# Tuning a minibinder against a TetR family regulator

The target is a TetR family transcriptional regulator from Sphingomonadaceae: MGIMLEDTHPALPKAGRPTREQAQARQVALLDTALEHFLDKGYESATIEGIAADVNMTKRTVYAKYPDKAALFRAAVRHGTEARAVGAEVIAATRRDTLEDTLIAIAMLRIGLVGEPAGAKLQRLINTESYRFPDIFQTYYDIAALPTVRFLAQILEEETEAGRLAIGDAMLAANVFMSMVVSGPVRFILSGNMLTAQDIDRRVRFAVDLFLKGAEPR

The starting binder has 87 residues: MKKKEIKALRKILKKLIKLDKKIEKKGKKLIKKLFKMSKKSGGNPDKARLNIFLAIEVLRLFREIKRKLRRAIARVWSFLEKLEEEE

The two are predicted to dock like this:
């Protein structure tokens, strides 16, 4: 899988040739450091020279893999997004005995993932720089959000087929739900205001109740 | 001789990479367990919701530990490369 993704031009040491795992760890450290620079300074102010120096690599070594700052930026954003994504079993663990409790658990998972400081900074960077790099928003959505949106959409579709809800477009409804429950609490946390877990729970329960009443069959 | 120092640094680098893999494996297991516990919190919805936030905090900690370890690996590697070039 992904033979075009192999590192065909690595800098090879003379003796003690690195394993694939050693080379991967070094590349991950570069991308972590690059992301930190972009998160702290923004795309324009961060430099390949500064990033390379911070990981004690030459500019030549970085350029061998990433031909310009835009390429490094895209790779760093994807890397940071992938590192913060959760797998299918974590998403499935939000399922509860009732639809209401499942929606609350899904909302809590997303708020927690997006609202922690590094995740929030990443989202802000993506929003700010998507003007110049529109593809990074799609990359973020596909990796970080879409798996949970699809999980929820499938649940909403099943509930509609069972006659318990009336939703014409389950994917749209799932996206609307995520916007409703995540944006407010995350924005509040990012402004430096401390919301307790109980405050977040109260806000989510209100939004879930409103959503479910709006989706009731007539 | 610097040959002994280079050999010692290669051993350290190998140990750090092994530790990185071990932390990755253990971190993934712990995270899965914490989220499974949040699902089975005995029907107490408030406890289940709080456990989701706890699992996310633990996930954040493991990500930070791995980030710092990977940077150390890169720096040890770069230092080793300089020593081998200096002959």
């Amino acid at each position: 899988m992904g033979i075009m993704l192999e590192d065909t031009h690595p800098a090879l040491p003379k003796a003690g040739r690195p394993t694939r795992e050693q080379a991967q760890a070094r590349q991950v450290a570069l991308l972590d450091t690059a992301l930190e620079h972009f998160l702290d300074k923004g795309y324009e102010s961060a430099t390949i020279e500064g990033i390379a120096a911070d990981v004690n690599m030459t500019k030549r070594t970085v350029y061998a893999k990433y031909p310009d700052k835009a390429a490094l930026f895209r790779a760093a954003v994807r890397h940071g997004t992938e590192a913060r994504a959760v797998g299918a079993e974590v998403i499935a663990a939000t399922r509860r005995d009732t639809l209401e409790d499942t929606l609350i658990a899904i909302a809590m998972l997303r708020i927690g993932l997006v609202g922690e400081p590094a995740g929030a900074k990443l989202q802000r960077l993506i929003n700010t720089e998507s003007y110049r790099f529109p593809d990074i928003f799609q990359t973020y959505y596909d990796i970080a959000a879409l798996p949970t949106v699809r999980f929820l959409a499938q649940i909403l579709e099943e509930e509609t087929e069972a006659g318990r809800l009336a939703i014409g477009d389950a994917m749209l409804a799932a996206n609307v739900f995520m916007s409703m429950v995540v944006s407010g609490p995350v924005r509040f946390i990012l402004s430096g205001n401390m919301l307790t877990a109980q405050d977040i729970d109260r806000r989510v329960r209100f939004a879930v109740d409103l959503f479910l009443k709006g989706a009731e069959p007539r | 001789m610097k040959k002994k120092e280079i050999k010692a640094l290669r051993k350290i680098l190998k140990k750090l990479i092994k530790l990185d893999k071990k932390i990755e494996k253990k971190g993934k297991k712990l995270i899965k367990k914490l989220f499974k516990m949040s699902k089975k919190s005995g029907g107490n919805p408030d406890k289940a919701r709080l456990n989701i936030f706890l699992a996310i905090e633990v996930l954040r900690l493991f990500r930070e530990i791995k980030r710092k370890l990977r940077r150390a690996i890169a720096r040890v590697w770069s230092f080793l490369e300089k020593l081998e070039e200096e002959e």

The binder's two helices lie across a largely helical site. It includes a hydrophobic patch around target Val90, Ala105 and Leu109, exposed backbone at Ala83 to Ala85, and a charged region containing Arg26, Glu36 and Asp54. All structures and binding outcomes here are computed, not measured. Each candidate is built on, and compared with, the current lead, initially the starting binder.

## 1. Lys39→Arg + Ile52→Ala + Arg75→Tyr

Binder Lys39 rests on target Ala93, Ile52 contacts Ala105 and Met108, and Arg75 pairs with Asp54. The combination is predicted to diminish binding and is dropped. No reliable pose emerges, so lost packing and charge pairing are only possible explanations.

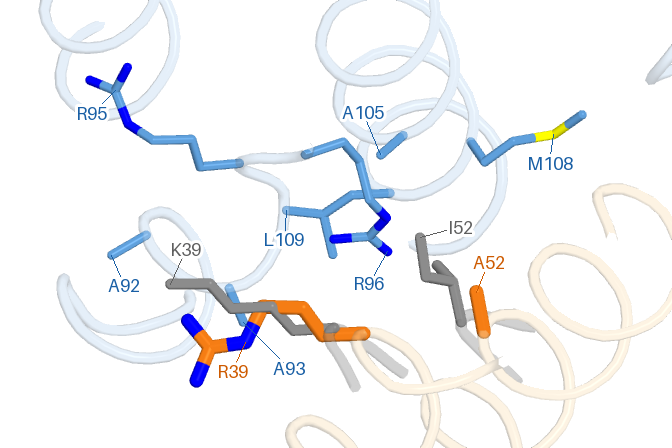
Lys39→Arg and Ile52→Ala near target Ala93, Ala105 and Met108, with old side chains gray, new ones orange and target residues blue. Each close-up shows one of several predicted models, with close polar atoms joined by dashes; a bond that most other predictions lack is treated as absent in the text.

## 2. Leu59→Arg

Binder Leu59 only grazes target Val86 and Leu113. Predicted affinity is higher with arginine, and this candidate becomes the current lead. Arg59 lies against target Arg84 and hydrogen-bonds to the backbone of Ala83, Arg84 and Ala85. Its long side chain probably helps by reaching carbonyl oxygens that leucine cannot use.

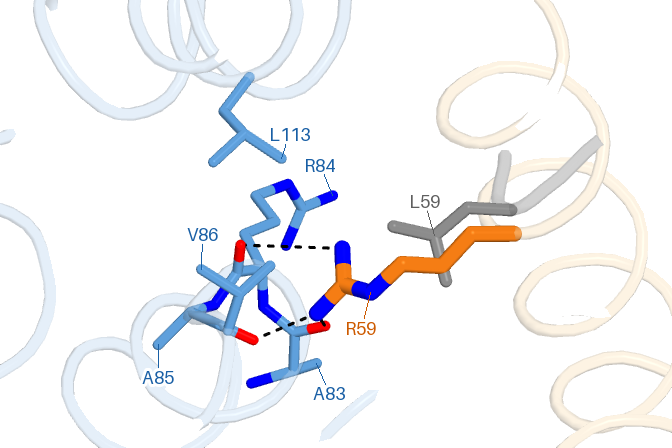
Leu59→Arg beside target Ala83, Arg84 and Ala85.

## 3. Gly42→Arg + Arg67→Lys + Ser78→Gly

Gly42, in the binder's loop, brushes target Arg96. Binder Arg67 contacts Asp32 and Glu36, while Ser78 hydrogen-bonds to Arg26 and Asn56. The modelled interaction gets stronger, and all three replacements carry forward.

Arg42 now leans on target Arg96 and forms a salt bridge with Asp97. Lys67 keeps the old partners, and Gly78 gives up its hydrogen bonds. The loop contact is a plausible source of the gain, though it is not tested alone.

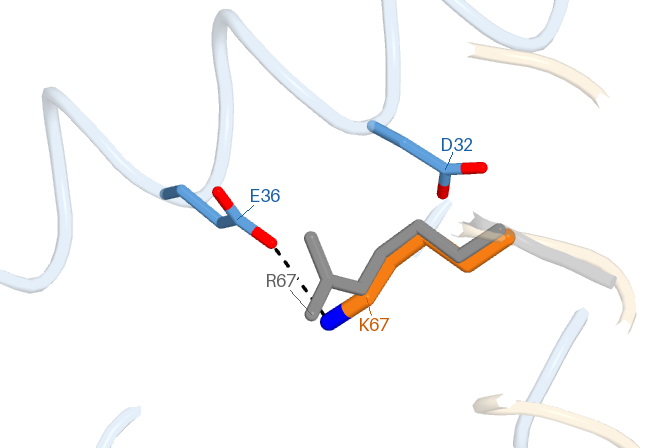
Arg67→Lys with target Asp32 and Glu36.

## 4. Leu13→Arg + Lys32→Arg + Arg63→Lys + Ala74→Glu

Binder Leu13 skims target Gln22, and Lys32 has no stable partner in the current lead. Arg63 contacts target Ala83 and Glu116, and Ala74 sits against target Arg26. A large predicted loss rules this candidate out. The binder cannot be placed reliably, leaving the cause unresolved.

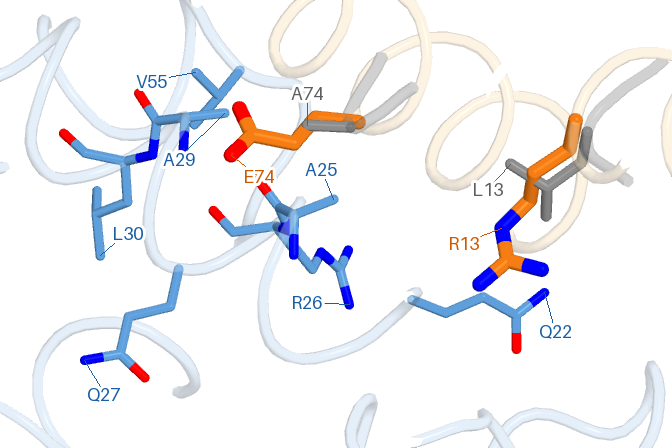
Ala74→Glu and Leu13→Arg, superimposed on the earlier pose, near target Gln22, Arg26 and Val55.

## 5. Lys29→Glu

Binder Lys29 makes no consistent contact with the target. Predicted affinity is essentially unchanged, and lysine stays. Glutamate finds no partner either, which probably explains why reversing the charge matters so little.

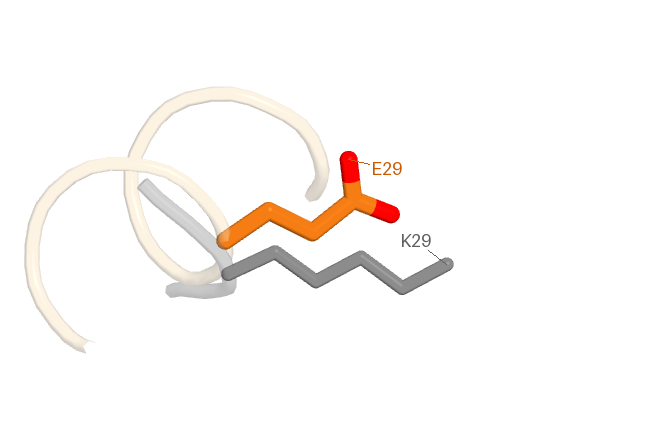
Lys29→Glu, with no target residue near enough to draw.

## 6. Lys21→Glu + Arg70→Leu + Ala74→Val + Arg75→Met

Binder Lys21 pairs with target Glu21, Arg70 rests on Val28, Ala74 meets Arg26, and Arg75 engages Asp54 through Asn56. The modelled interaction gets much weaker, so the current lead stands.

The binder's new glutamate faces target Glu21, turning a salt bridge into likely repulsion, and Met75 loses arginine's hydrogen bonds. Leu70 touches target Ala25 and Val28, and Val74 reaches Ala29 and Val55. Several replacements could share the blame.

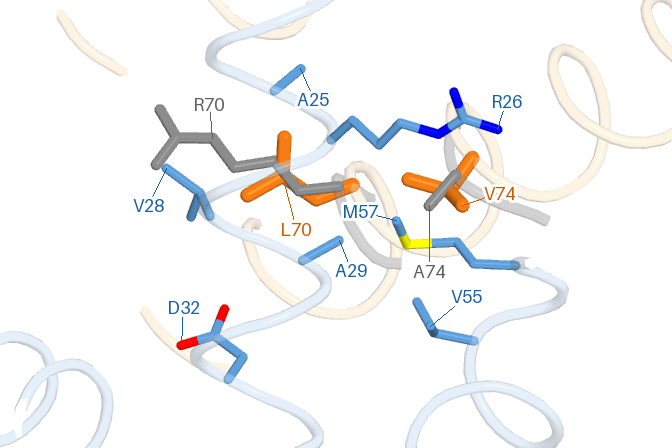
Arg70→Leu and Ala74→Val among target Ala25, Val28, Ala29 and Val55.

## 7. Arg10→Leu + Arg49→Val + Gly78→Glu + Lys82→Leu

Binder Arg10 touches target Ala15, and Arg49 contacts Met108 and Asp201. Gly78 and Lys82 both graze target Asn56. Predicted affinity is far lower, and nothing is kept.

Glu78 gains a salt bridge to target Arg26, but Val49 loses the one to Asp201, and the leucines make little or no contact. The binder also shifts, loosening Arg75's hold on target Asp54 and Val55. This wider disturbance may outweigh the new charge pair.

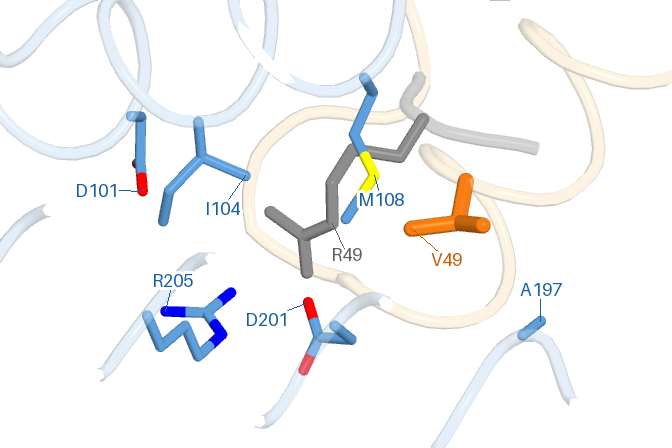
Arg49→Val near target Ile104, Met108 and Asp201.

## 8. Ala74→Val

Binder Ala74 tucks its methyl group against target Arg26. Valine alone is predicted to diminish binding sharply and is discarded. It touches target Arg26, Ala29 and Val55, but its binder neighbors Ile73 and Arg75 lose their packing against Ala25 and Val55, respectively. The branched side chain probably crowds a close fit, so additional contacts at one position can be misleading.

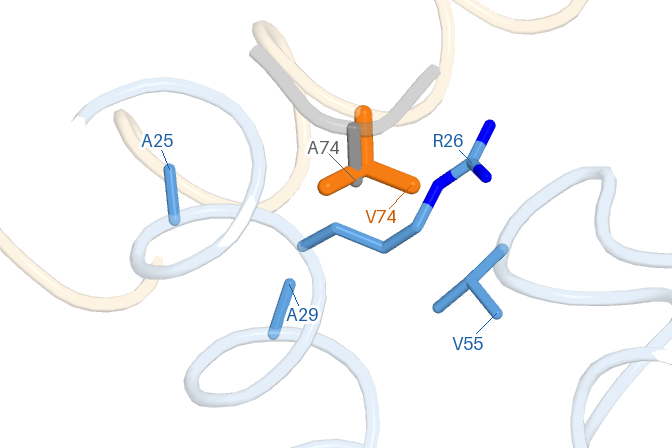
Ala74→Val amid target Ala25, Arg26, Ala29 and Val55.

## 9. Arg42→Asp + Ile56→Pro + Glu84→Asp

Binder Arg42 engages target Arg96 and Asp97, Ile56 covers Leu109 and Gly112, and Glu84 touches Ala15. The result is a large predicted loss, and the current lead remains.

The binder moves, neither aspartate holds a contact, and Pro56 retains only target Gly112. Proline lacks the backbone NH that a helix needs for hydrogen bonding and may distort it. Asp42 may also be repelled by target Asp97.

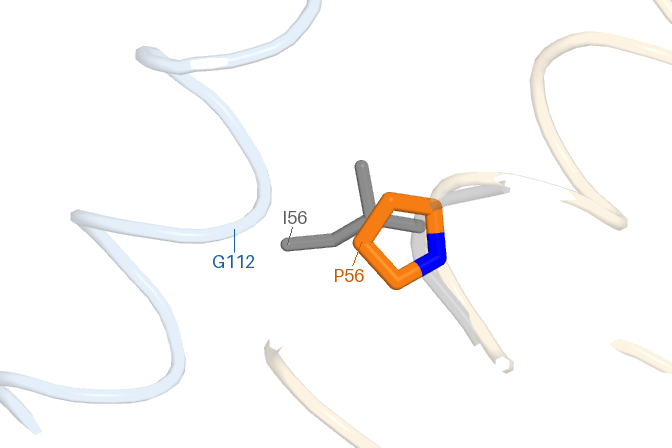
Ile56→Pro beside target Gly112, with the old binder superimposed on the new pose.

## 10. Lys32→Ala + Arg59→Met + Arg71→Tyr + Glu81→Asp

Binder Lys32 lacks a stable partner, while Arg59 bonds to the target backbone at Ala83 to Ala85. Arg71 contacts target Thr33 and Glu36, and Glu81 pairs with target Arg26. The modelled interaction is about as strong as before, and the set is not adopted.

Met59 loses the backbone bonds, Tyr71 finds target Asp54 and Val55, Asp81 preserves its salt bridge, and Ala32 stays unengaged. Gains and losses may cancel, or methionine may simply be tolerated at position 59.

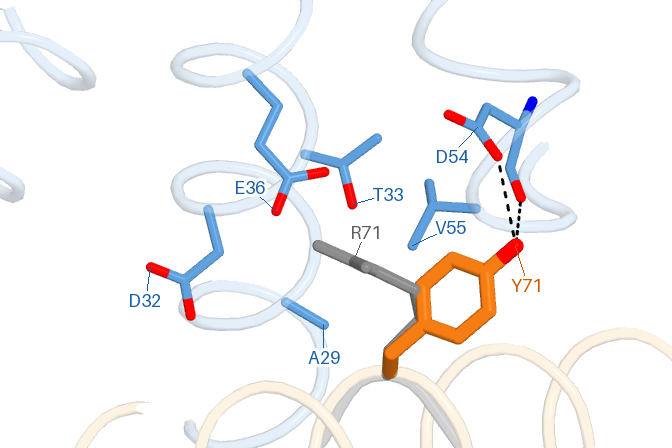
Arg71→Tyr with target Thr33, Glu36, Asp54 and Val55.

## 11. Lys21→Arg + Arg59→Gln + Arg75→Thr + Glu84→Asp

Binder Lys21 pairs with target Glu21, Arg59 holds Ala83 to Ala85, Arg75 engages Asp54 through Asn56, and Glu84 touches Ala15. Predicted affinity is lower, so the candidate is set aside.

Arg21 keeps the salt bridge, but Gln59 and Asp84 only brush the target, and Thr75 is left bonding to target Asn56. The shorter side chains probably lack the necessary reach, although their effects cannot be separated.

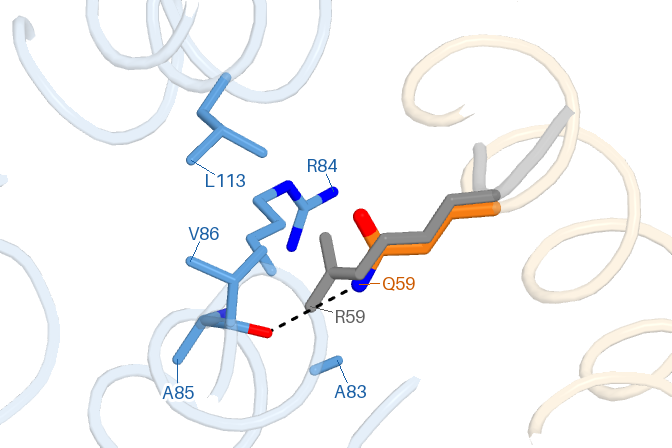
Arg59→Gln near target Ala83 to Val86 and Leu113.

## 12. Arg49→Asn

Binder Arg49 lies on target Met108 and forms a salt bridge with Asp201. Asparagine is predicted to boost binding and enters the current lead. It hydrogen-bonds to target Arg96 and settles against Ala105. A compact, neutral polar group probably suits the space beside that target arginine better than another long, positive side chain.

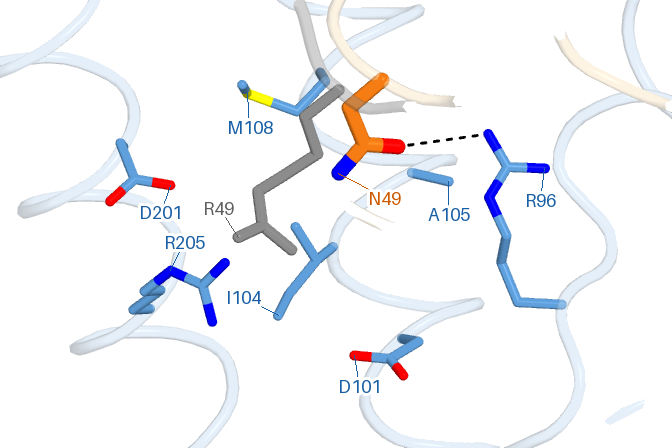
Arg49→Asn among target Arg96, Ala105, Met108 and Asp201.

## 13. Ala74→Lys

Binder Ala74 still rests against target Arg26. With lysine, the modelled interaction gets far weaker, and alanine stays. Lys74 hydrogen-bonds to target Thr33 and pairs with Asp54, but the binder shifts. Its Lys67 loses packing against target Asp32 and Glu36, and its Arg71 releases Thr33. As with valine, accommodating extra bulk seems to disrupt the surrounding fit.

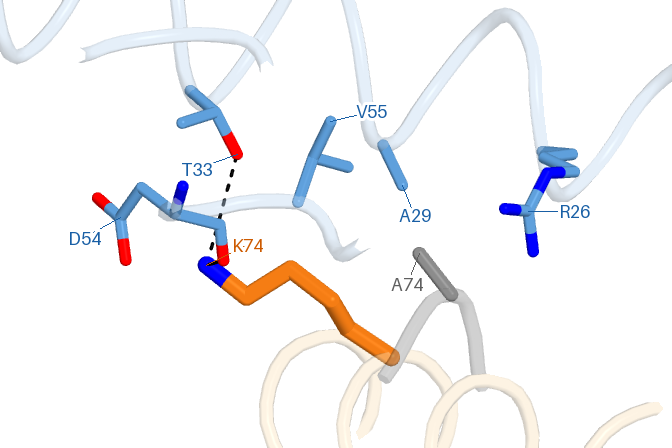
Ala74→Lys with target Arg26, Thr33, Asp54 and Val55.

## 14. Ala48→Gly + Trp77→Phe + Phe79→Glu + Glu85→Ala

Binder Ala48 touches target Arg96, and Trp77 covers Pro18, Gln22, Ala23 and Arg26. Phe79 grazes target Asn56, while Glu85 has no lasting contact. The set yields a predicted gain and becomes the current lead.

The Gly48 backbone now hydrogen-bonds to target Arg96, and binder Phe35 and Ser38 gain contacts with Ala93. Phe77 keeps most of the aromatic packing, while Glu79 and Ala85 remain peripheral. A closer fit around target Arg96 may be responsible, but no single replacement can be credited.

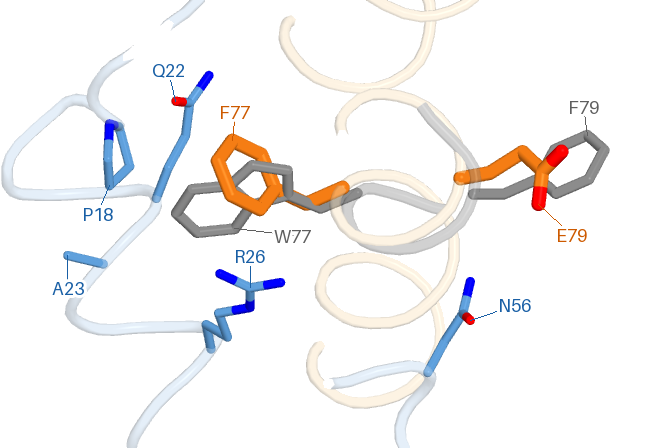
Trp77→Phe and Phe79→Glu near target Pro18, Gln22, Arg26 and Asn56.

## 15. Arg71→Tyr

Binder Arg71 hydrogen-bonds to target Thr33 and pairs with Glu36. Predicted affinity stays about level, so arginine is retained. Tyr71 bonds to target Asp54 and lies against Val55, while binder Arg75 loses its salt bridge and packing at those same residues. Tyrosine appears to trade contacts with a neighbor for no net benefit.

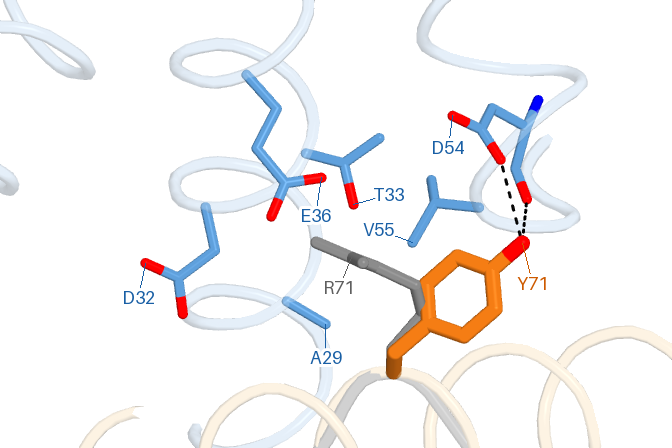
Arg71→Tyr beside target Thr33, Glu36, Asp54 and Val55.

## The resulting design and its lessons

Candidate 14 is the best overall, with a confidently modelled interface and far higher predicted affinity than the start. It carries Gly42→Arg + Ala48→Gly + Arg49→Asn + Leu59→Arg + Arg67→Lys + Trp77→Phe + Ser78→Gly + Phe79→Glu + Glu85→Ala.

Its sequence is: MKKKEIKALRKILKKLIKLDKKIEKKGKKLIKKLFKMSKKSRGNPDKGNLNIFLAIEVRRLFREIKKKLRRAIARVFGELEKLEAEE

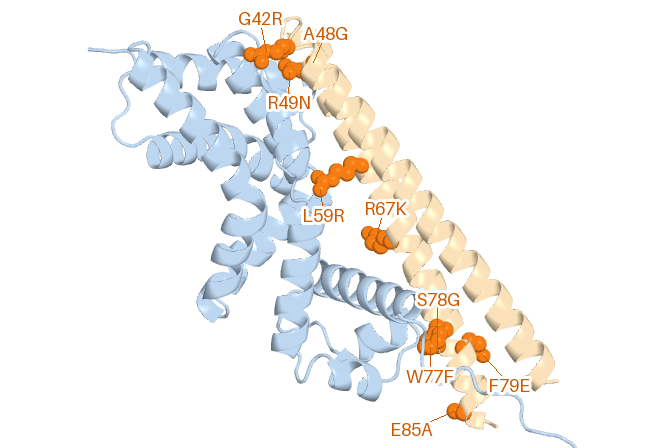
The final complex, with the target pale blue, the binder pale orange and side chains that differ from the start as orange spheres.

The clearest preferences come from single replacements. The predictions favor a compact polar asparagine at binder position 49, beside target Arg96, and a small alanine at 74, against target Arg26. At 59 they favor arginine over leucine for reaching the target backbone, although methionine is tolerated in one combination.

Other features are supported only by the modelled contacts or by grouped replacements. Hydrophobic binder residues at 35, 52 and 56 cover the patch around target Leu109, and an aromatic ring at 77 lies on Pro18, Gln22 and Arg26. Positive side chains at binder positions 21, 42 and 75 meet target Glu21, Asp97 and Asp54, respectively. Another at 67 meets Glu36, and an acidic one at 81 pairs with Arg26. Position 71 accepts arginine or tyrosine.

Above all, the predictions favor avoiding bulk at binder position 74, even when it brings new contacts. More tentatively, they argue against proline at 56, against removing Arg75, and against acidic residues at 21 or 42, where the target is already negative.